# A minibinder at the helical face of an eL8/eL30/eS12/Gadd45 domain

A leucine on one of the target's helices offers a greasy foothold in a site bordered by lysine, arginine and other polar side chains. The target is a ribosomal protein eL8/eL30/eS12/Gadd45 domain-containing protein from Eubacteriales, and its proposed partner is a helical minibinder of 69 residues. Every structure here is a prediction, and every effect on binding is estimated from those structures rather than measured.

Target sequence: MGTPDRTLGALGLCAKARALVCGTPMICEALAGRRKPRLTVLAADNSAATDKRLEDKCRYYGVPTVRIAQDGEALARAVGKSGRLAAVAVTDENLCRLVRSTLDTRNENHNT

Starting binder: MFEELLELARRLPPEELIRRVERGIREGSPSTRYMYLFVLQYAGENLGPERKREAVRRAERLIEEAERR

Folding the sequences together gives this model.
């Protein structure tokens, strides 16, 4: 287990680039404002209510959502926060593509 | 494209990888700079841990300098 998780690493770089919105309230505000999310990333262990709120709001604004395999503590740690995060949103098109590229390679045996 | 650079990074000599990353940071857009930093951190396996850490620190300084403009 020598290689760190590439998806969490990419999200950490999004945070350093100031291209990440952290936490459900801030994401909901960003969806309605100038700093439009391009992709919302959900932790694996959210409540159904949290997931539904974010998924419904993102769908309304046409913003895709993905769920990662790691929990909210791992997500928070990856982006330099303490505690837990239910979600983060990527606001930059190029960094969104970086994050997506790490998700597409999760399973080398692709289901076509 | 970026994914091609990730794959290529395993094959490039250390000096060439570092040079490409630093050039990419100098010439790139704000988000592109962080993509090059990702390459060093997660695809620069042929650098070894000490040289990689040093290269990452230098790349981070270059990004900070570019953002001050």
């Amino acid at each position: 287990m020598g290689t760190p998780d590439r998806t969490l690493g990419a999200l950490g770089l999004c945070a350093k680039a100031r291209a990440l919105v952290c936490g459900t309230p801030m994401i909901c505000e960003a969806l309605a404002g100038r700093r439009k999310p391009r992709l919302t990333v959900l932790a694996a262990d959210n409540s159904a209510a949290t997931d539904k709120r974010l998924e419904d709001k993102c769908r309304y604004y046409g913003v895709p959502t993905v769920r990662i395999a790691q929990d909210g503590e791992a997500l928070a740690r990856a982006v330099g926060k303490s505690g837990r995060l239910a979600a983060v949103a990527v606001t930059d098109e190029n960094l969104c593509r970086l994050v997506r590229s790490t998700l597409d390679t999760r399973n080398e045996n692709h289901n076509t | 494209m970026f994914e091609e650079l990730l794959e290529l990074a395993r094959r490039l000599p250390p000096e060439e990888l570092i040079r490409r990353v630093e050039r990419g940071i100098r010439e790139g857009s704000p988000s592109t700079r962080y993509m090059y930093l990702f390459v060093l951190q997660y695809a620069g396996e042929n650098l070894g841990p000490e040289r990689k850490r040093e290269a990452v620190r230098r790349a981070e300084r270059l990004i900070e300098e570019a953002e001050r403009r």

That leucine is the target's Leu13. At the outset, the binder's third helix lays Leu37 and Phe38 against it, and Phe38 also reaches the target's Arg6, Ala10, Leu98 and Thr102. The first and fourth binder helices add contacts on the flanks. Each trial makes one or two swaps in the binder and is compared with the current lead, the best design up to that point.

## The third helix and its surroundings

The first trial pairs Met35→Gln with Ala43→Gly, and the predicted effect is positive. On the third helix, Met35 simply rests against the target's Asn94; glutamine keeps that contact and adds a hydrogen bond to the Asn94 backbone. Position 43 makes no lasting contact with the target in either form. The new bond is the likelier explanation, though neither swap is tested alone. Both are carried forward.

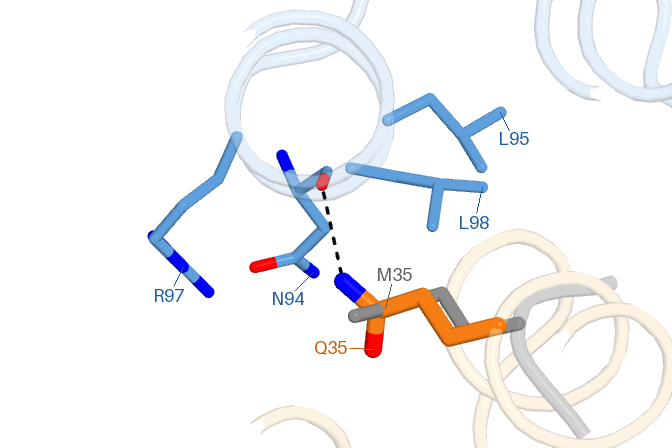
Met35→Gln beside target Asn94, Leu95, Arg97 and Leu98, with the old side chain in gray, the new one in orange and target residues in blue. Here and below, any dashes link polar atoms that lie close in one sampled model; the text counts only contacts that most of the models share.

Next door, Tyr34→Asn is predicted to diminish binding sharply. The tyrosine spreads over the target's Leu13, Lys16 and Ala17, whereas with asparagine the model cannot place the binder reliably. A short, polar side chain probably fails to cover this largely nonpolar patch. Tyrosine stays.

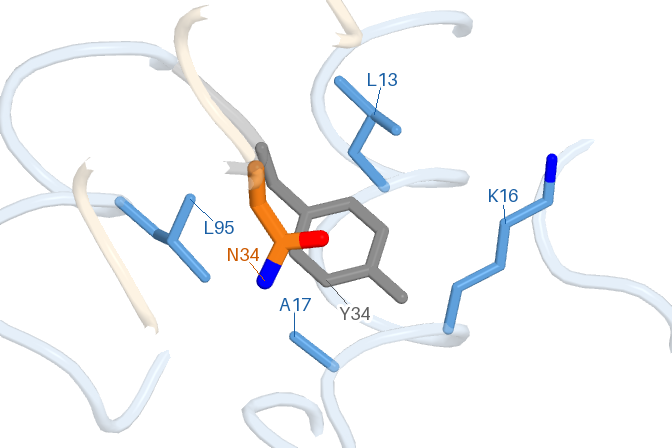
Tyr34→Asn with target Leu13, Lys16, Ala17 and Leu95.

With Gly48→Ser, the binder is less likely to bind, by the model. This loop position holds no contact with the target before or after, so the contacts leave the result unexplained. The current lead keeps its glycine.

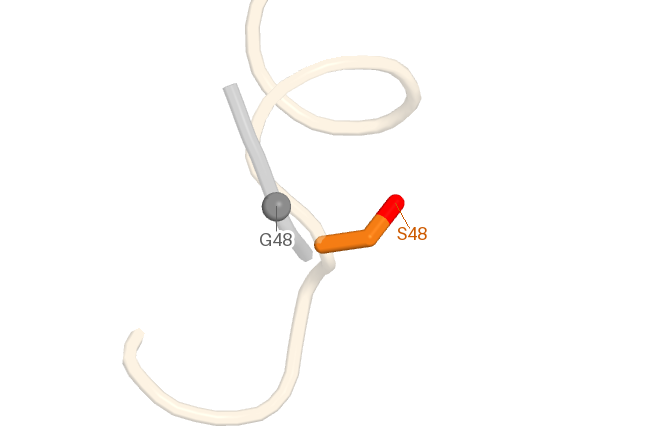
Gly48→Ser, with no target residue near enough to be drawn.

## The first helix and the aromatic contacts

The predicted effect of Glu3→Asp is negative. In the current lead, this first-helix glutamate forms a salt bridge with the target's Arg97, while aspartate only grazes the target's Ser101. The charge is the same, but a side chain one carbon shorter apparently cannot reach the arginine. The swap is dropped.

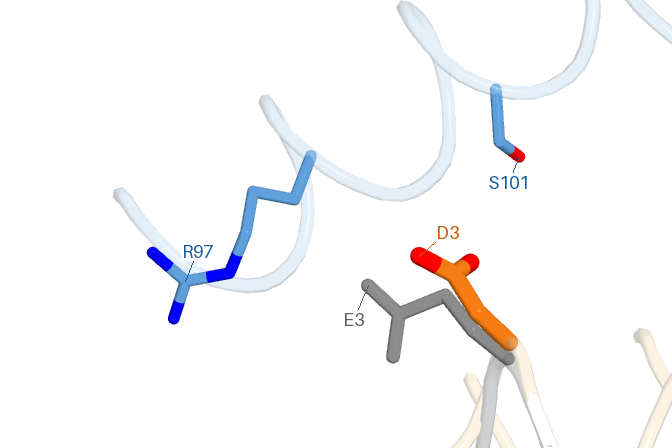
Glu3→Asp with target Arg97 and Ser101.

Combining Tyr34→Asp and Phe38→Trp makes binding far less likely, by the model. The two original rings flank the target's Leu13, and without them no dependable arrangement of the complex emerges. Aspartate brings charge to a nonpolar patch, and tryptophan may crowd the space that phenylalanine fills. Their shares of the loss cannot be separated, and neither is kept.

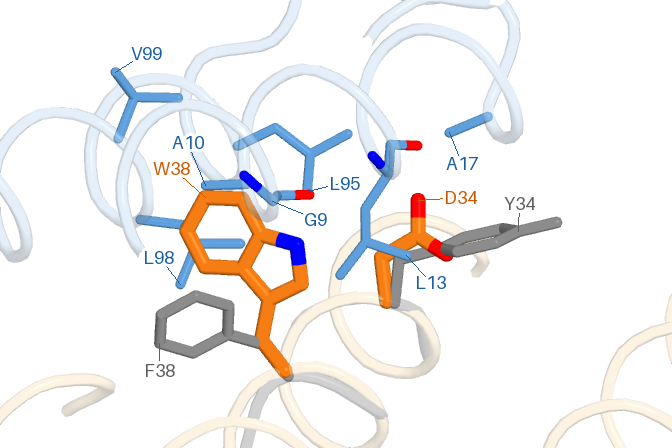
Tyr34→Asp and Phe38→Trp, laid onto the earlier design's pose, with target Gly9, Ala10, Leu13, Ala17, Leu95, Leu98 and Val99.

Leu6→Tyr, on the first helix, is predicted to boost binding. Old and new side chains alike only brush the target's Arg6, so the contacts offer little explanation. A longer side chain with a hydroxyl may be a better neighbor for arginine. Tyr6 joins the current lead.

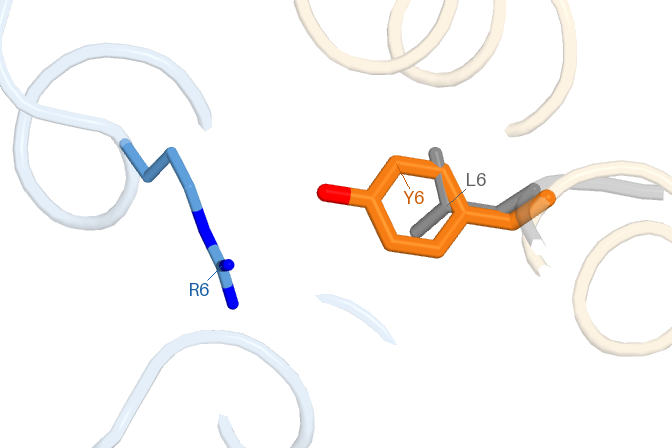
Leu6→Tyr in the binder, beside the target's Arg6.

For Tyr6→Trp together with Tyr42→Met, the predicted effect is strongly negative. In the current lead, Tyr42 on the third helix lies along the target's Thr3, Pro4, Asp5 and Arg6, hydrogen-bonding to the backbone of Pro4 and Asp5. The variant has no well-defined placement. Methionine supplies neither ring nor hydroxyl, which may explain this, but the bulkier residue at position 6 could also contribute. Both tyrosines stay.

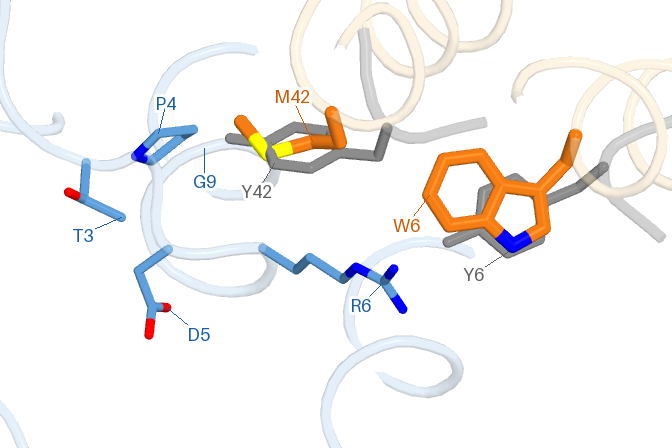
Tyr6→Trp and Tyr42→Met with target Thr3, Pro4, Asp5, Arg6 and Gly9.

## The rim of the interface

Gln41→Lys and Glu54→Arg together make the design more likely to bind, by the model. Gln41, on the third helix, skims the target's Thr3 and Leu13, and lysine gives up even that; position 54, on the fourth helix, stays clear of the target throughout. Any benefit is presumably indirect, perhaps through the binder's charge or helix stability, and cannot be assigned to either swap. Both enter the current lead.

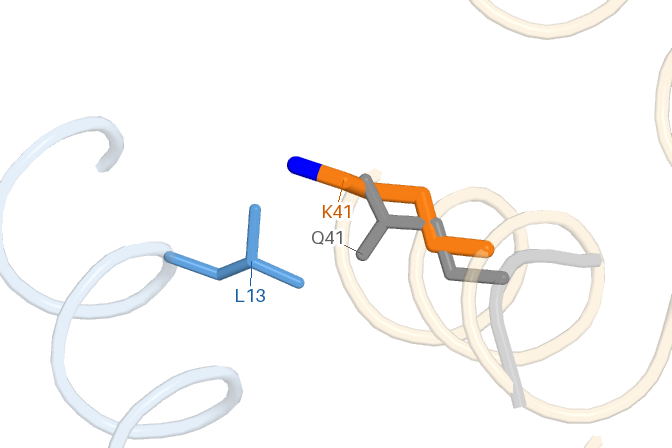
Gln41→Lys near target Leu13.

A trial of Glu3→Phe with Tyr42→Phe is predicted to diminish binding greatly. Phe3 leans on the target's Ser101 but cannot replace the salt bridge to Arg97. Phe42 keeps the target's Arg6 and Gly9 but lets go of Pro4. A hydrogen bond that the binder's Tyr6 makes to the target's Arg6 in the current lead also disappears. Added nonpolar surface seems a poor trade for polar groups here, though either swap could dominate. The pair is set aside.

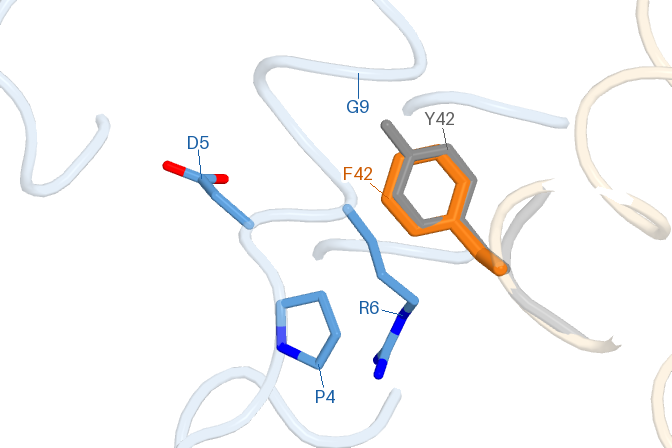
Tyr42→Phe with target Pro4, Asp5, Arg6 and Gly9.

## Along the third helix

Gln35→Glu has a large negative predicted effect. The hydrogen bond to the backbone of the target's Asn94 is lost, leaving only glancing contact with Asn94, Leu95 and Leu98. Glutamate has nearly the same shape as glutamine, but it is charged and cannot donate a hydrogen bond, which suggests that the amide matters. Gln35 remains.

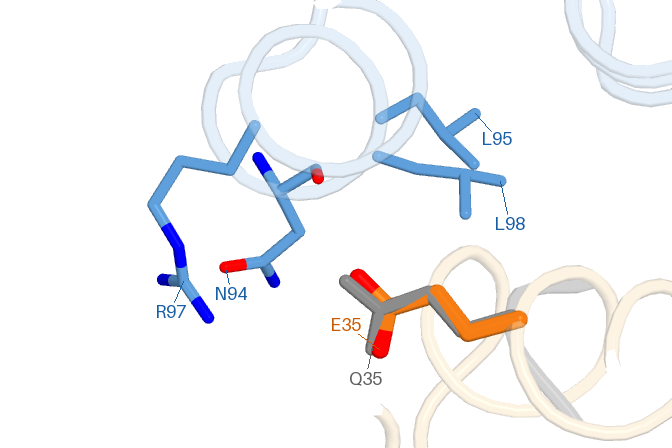
Gln35→Glu with target Asn94, Leu95, Arg97 and Leu98.

With Ser31→Gly and Tyr34→Gln, the binder is much less likely to bind, by the model. Ser31 hydrogen-bonds to the target's Asp92 and Asn94 and sits against Leu95, so the pair removes a polar anchor as well as the ring over Leu13. The model no longer settles on a complex. This fits the earlier polar replacements of Tyr34, but leaves the serine's own contribution unknown. Neither swap is adopted.

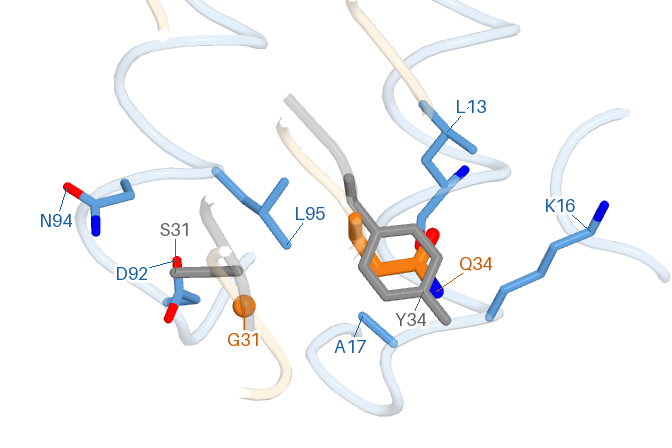
Ser31→Gly and Tyr34→Gln with target Leu13, Lys16, Ala17, Asp92, Asn94 and Leu95.

On its own, Tyr42→Val is predicted to diminish binding severely. Tyrosine covers the target's Pro4, Arg6 and Gly9, and with valine the binder's position becomes uncertain. Valine is probably too short to span this surface, and its branched shape is less suited to a helix. The current lead is unchanged.

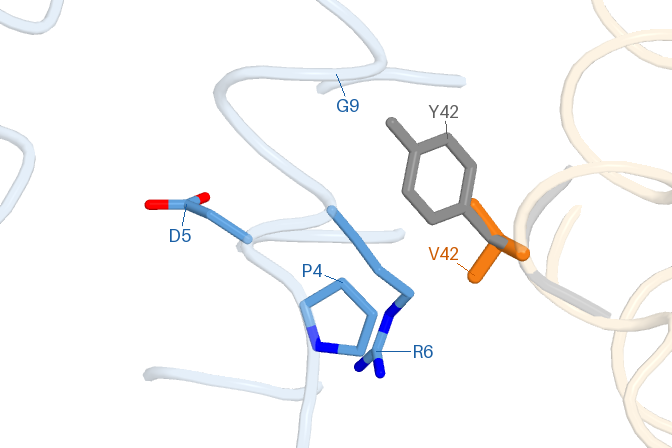
Tyr42→Val, laid onto the earlier design's pose, with target Pro4, Asp5, Arg6 and Gly9.

## Around the target's Leu98 and Lys16

Phe2→Tyr, on the first helix, is predicted to boost binding. Either ring rests on the target's Leu98, and the hydroxyl gains no direct partner. Elsewhere, the binder's Tyr34 recovers a hydrogen bond to the backbone of the target's Lys16, also seen in the starting design. A small shift in how the binder sits may be responsible. Tyr2 is carried forward.

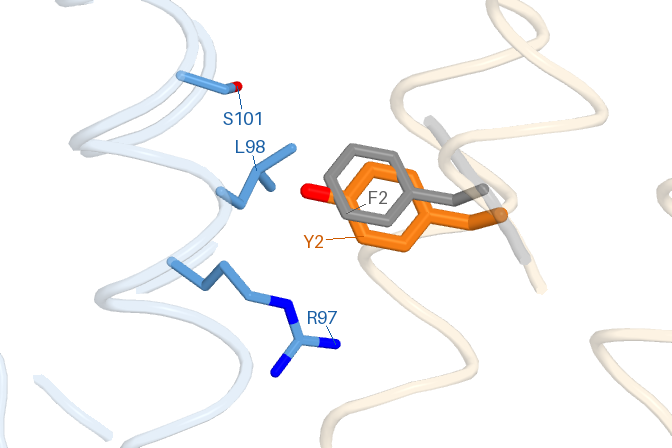
Phe2→Tyr with target Arg97, Leu98 and Ser101.

For Gln35→Asn, the predicted effect is heavily negative. Asparagine retains the amide but loses the backbone bond to the target's Asn94, only skirting Asn94, Leu95 and Leu98. The salt bridge from the binder's Glu3 to the target's Arg97 goes too. Read alongside the glutamate trial, this suggests that glutamine's reach matters as well as its chemistry, and it is retained.

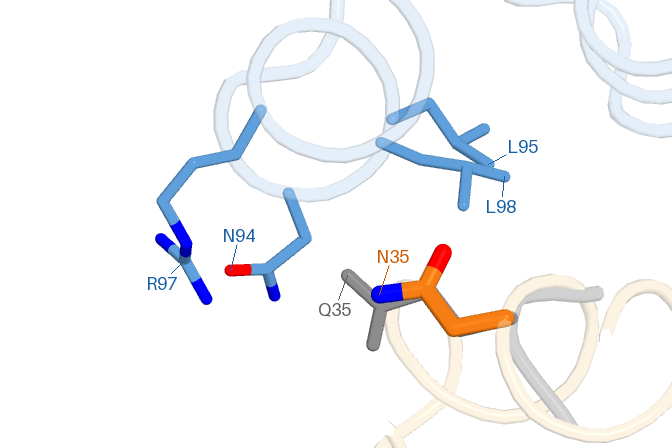
Gln35→Asn with target Asn94, Leu95, Arg97 and Leu98.

Thr32→Asn with Tyr42→Trp leaves the design far less likely to bind, by the model. Locally little changes on the third helix: position 32 still grazes the target's Asn94, and tryptophan meets Arg6 and Gly9 as tyrosine does in the current lead. However, the binder's Ser31 loses its bond to the target's Asp92 and its contact with Leu95, while Gln35 settles against Leu95 and Leu98. One or both swaps may reseat the helix unfavorably. Both are discarded.

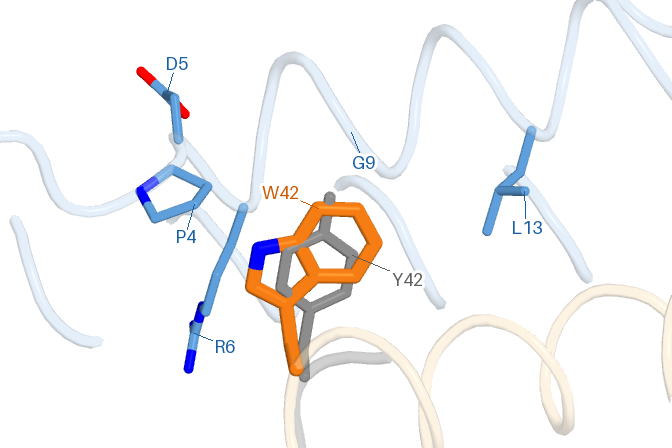
Tyr42→Trp with target Pro4, Asp5, Arg6, Gly9 and Leu13.

Tyr34→Met is predicted to diminish binding, though less steeply than asparagine does at this position. Methionine still covers the target's Leu13, Lys16 and Ala17, but the bond to the Lys16 backbone is gone, as is the one between the binder's Ser31 and the target's Asp92. Nonpolar bulk seems enough to preserve the arrangement, with tyrosine's ring and hydroxyl improving the fit. Tyr34 stays.

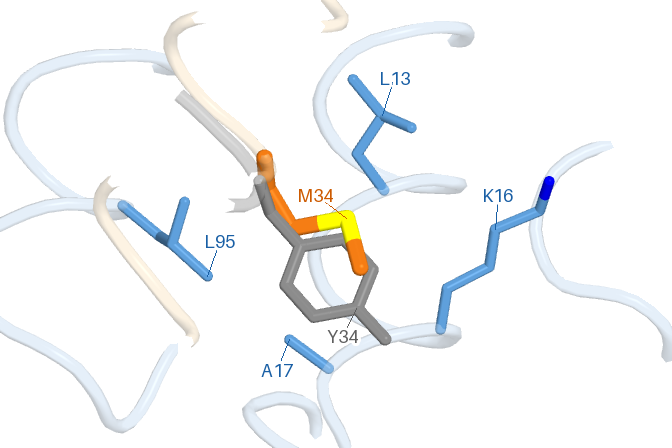
Tyr34→Met with target Leu13, Lys16, Ala17 and Leu95.

Glu3→Ala and Glu60→Asp together have a negative predicted effect. Alanine gives up the salt bridge to the target's Arg97, while Asp60, on the fourth helix, maintains the one to Lys16. The broken bridge is the more plausible cause, in keeping with Glu3→Asp, although a cost at position 60 cannot be excluded. The current lead keeps both glutamates.

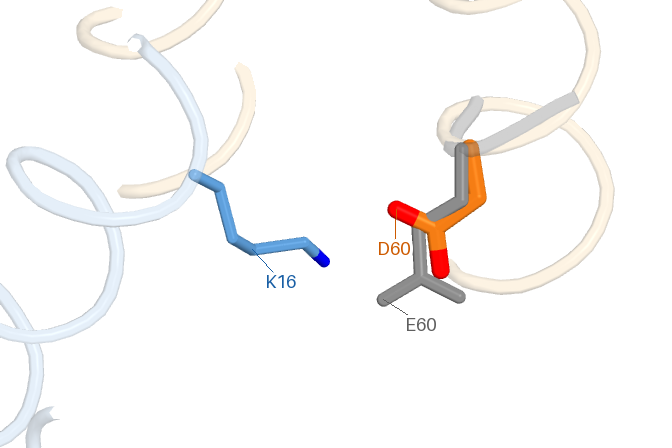
Glu60→Asp with target Lys16.

## The interface as a whole

The best design overall carries Phe2→Tyr, Leu6→Tyr, Met35→Gln, Gln41→Lys, Ala43→Gly and Glu54→Arg. By the model, it is far more likely to bind than the starting design, and its interface is predicted with confidence.

Final binder: MYEELYELARRLPPEELIRRVERGIREGSPSTRYQYLFVLKYGGENLGPERKRRAVRRAERLIEEAERR

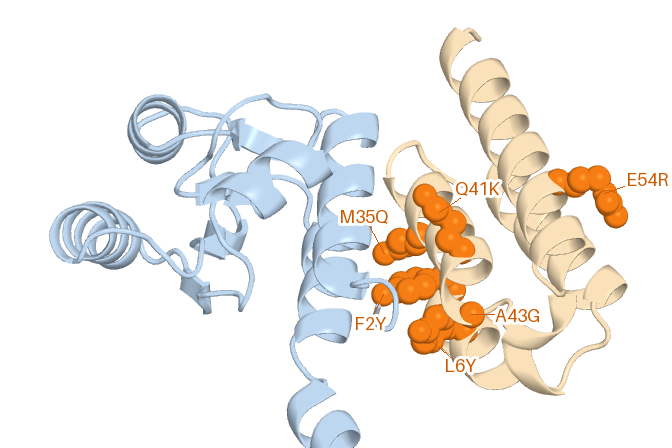
The whole final complex, with the target in pale blue, the binder in pale orange and side chains that differ from the start as orange spheres.

The predictions favor a binder whose third helix covers the target's Leu13 region with large side chains. Tyrosine is preferred at position 34, where it also bonds to the target's Lys16 backbone, and at position 42, against the target's Arg6 and Gly9. Leu37 and Phe38 fill the nonpolar center, although neither is varied alone.

Around that center, the model favors polar groups of the right length: glutamine at 35 for the target's Asn94 backbone and glutamate at 3 for Arg97. The final interface also uses serine at 31 for the target's Asp92 and Asn94, and an acidic side chain at 60 for Lys16. Tyrosines at 2 and 6 suit the flank formed by the target's Leu98 and Arg6.

The predictions argue against small polar residues at 34, replacing the tyrosine at 42, shortening or charging Gln35, and shortening or neutralizing Glu3. At this site, even a swap that looks conservative can cost much of the predicted binding.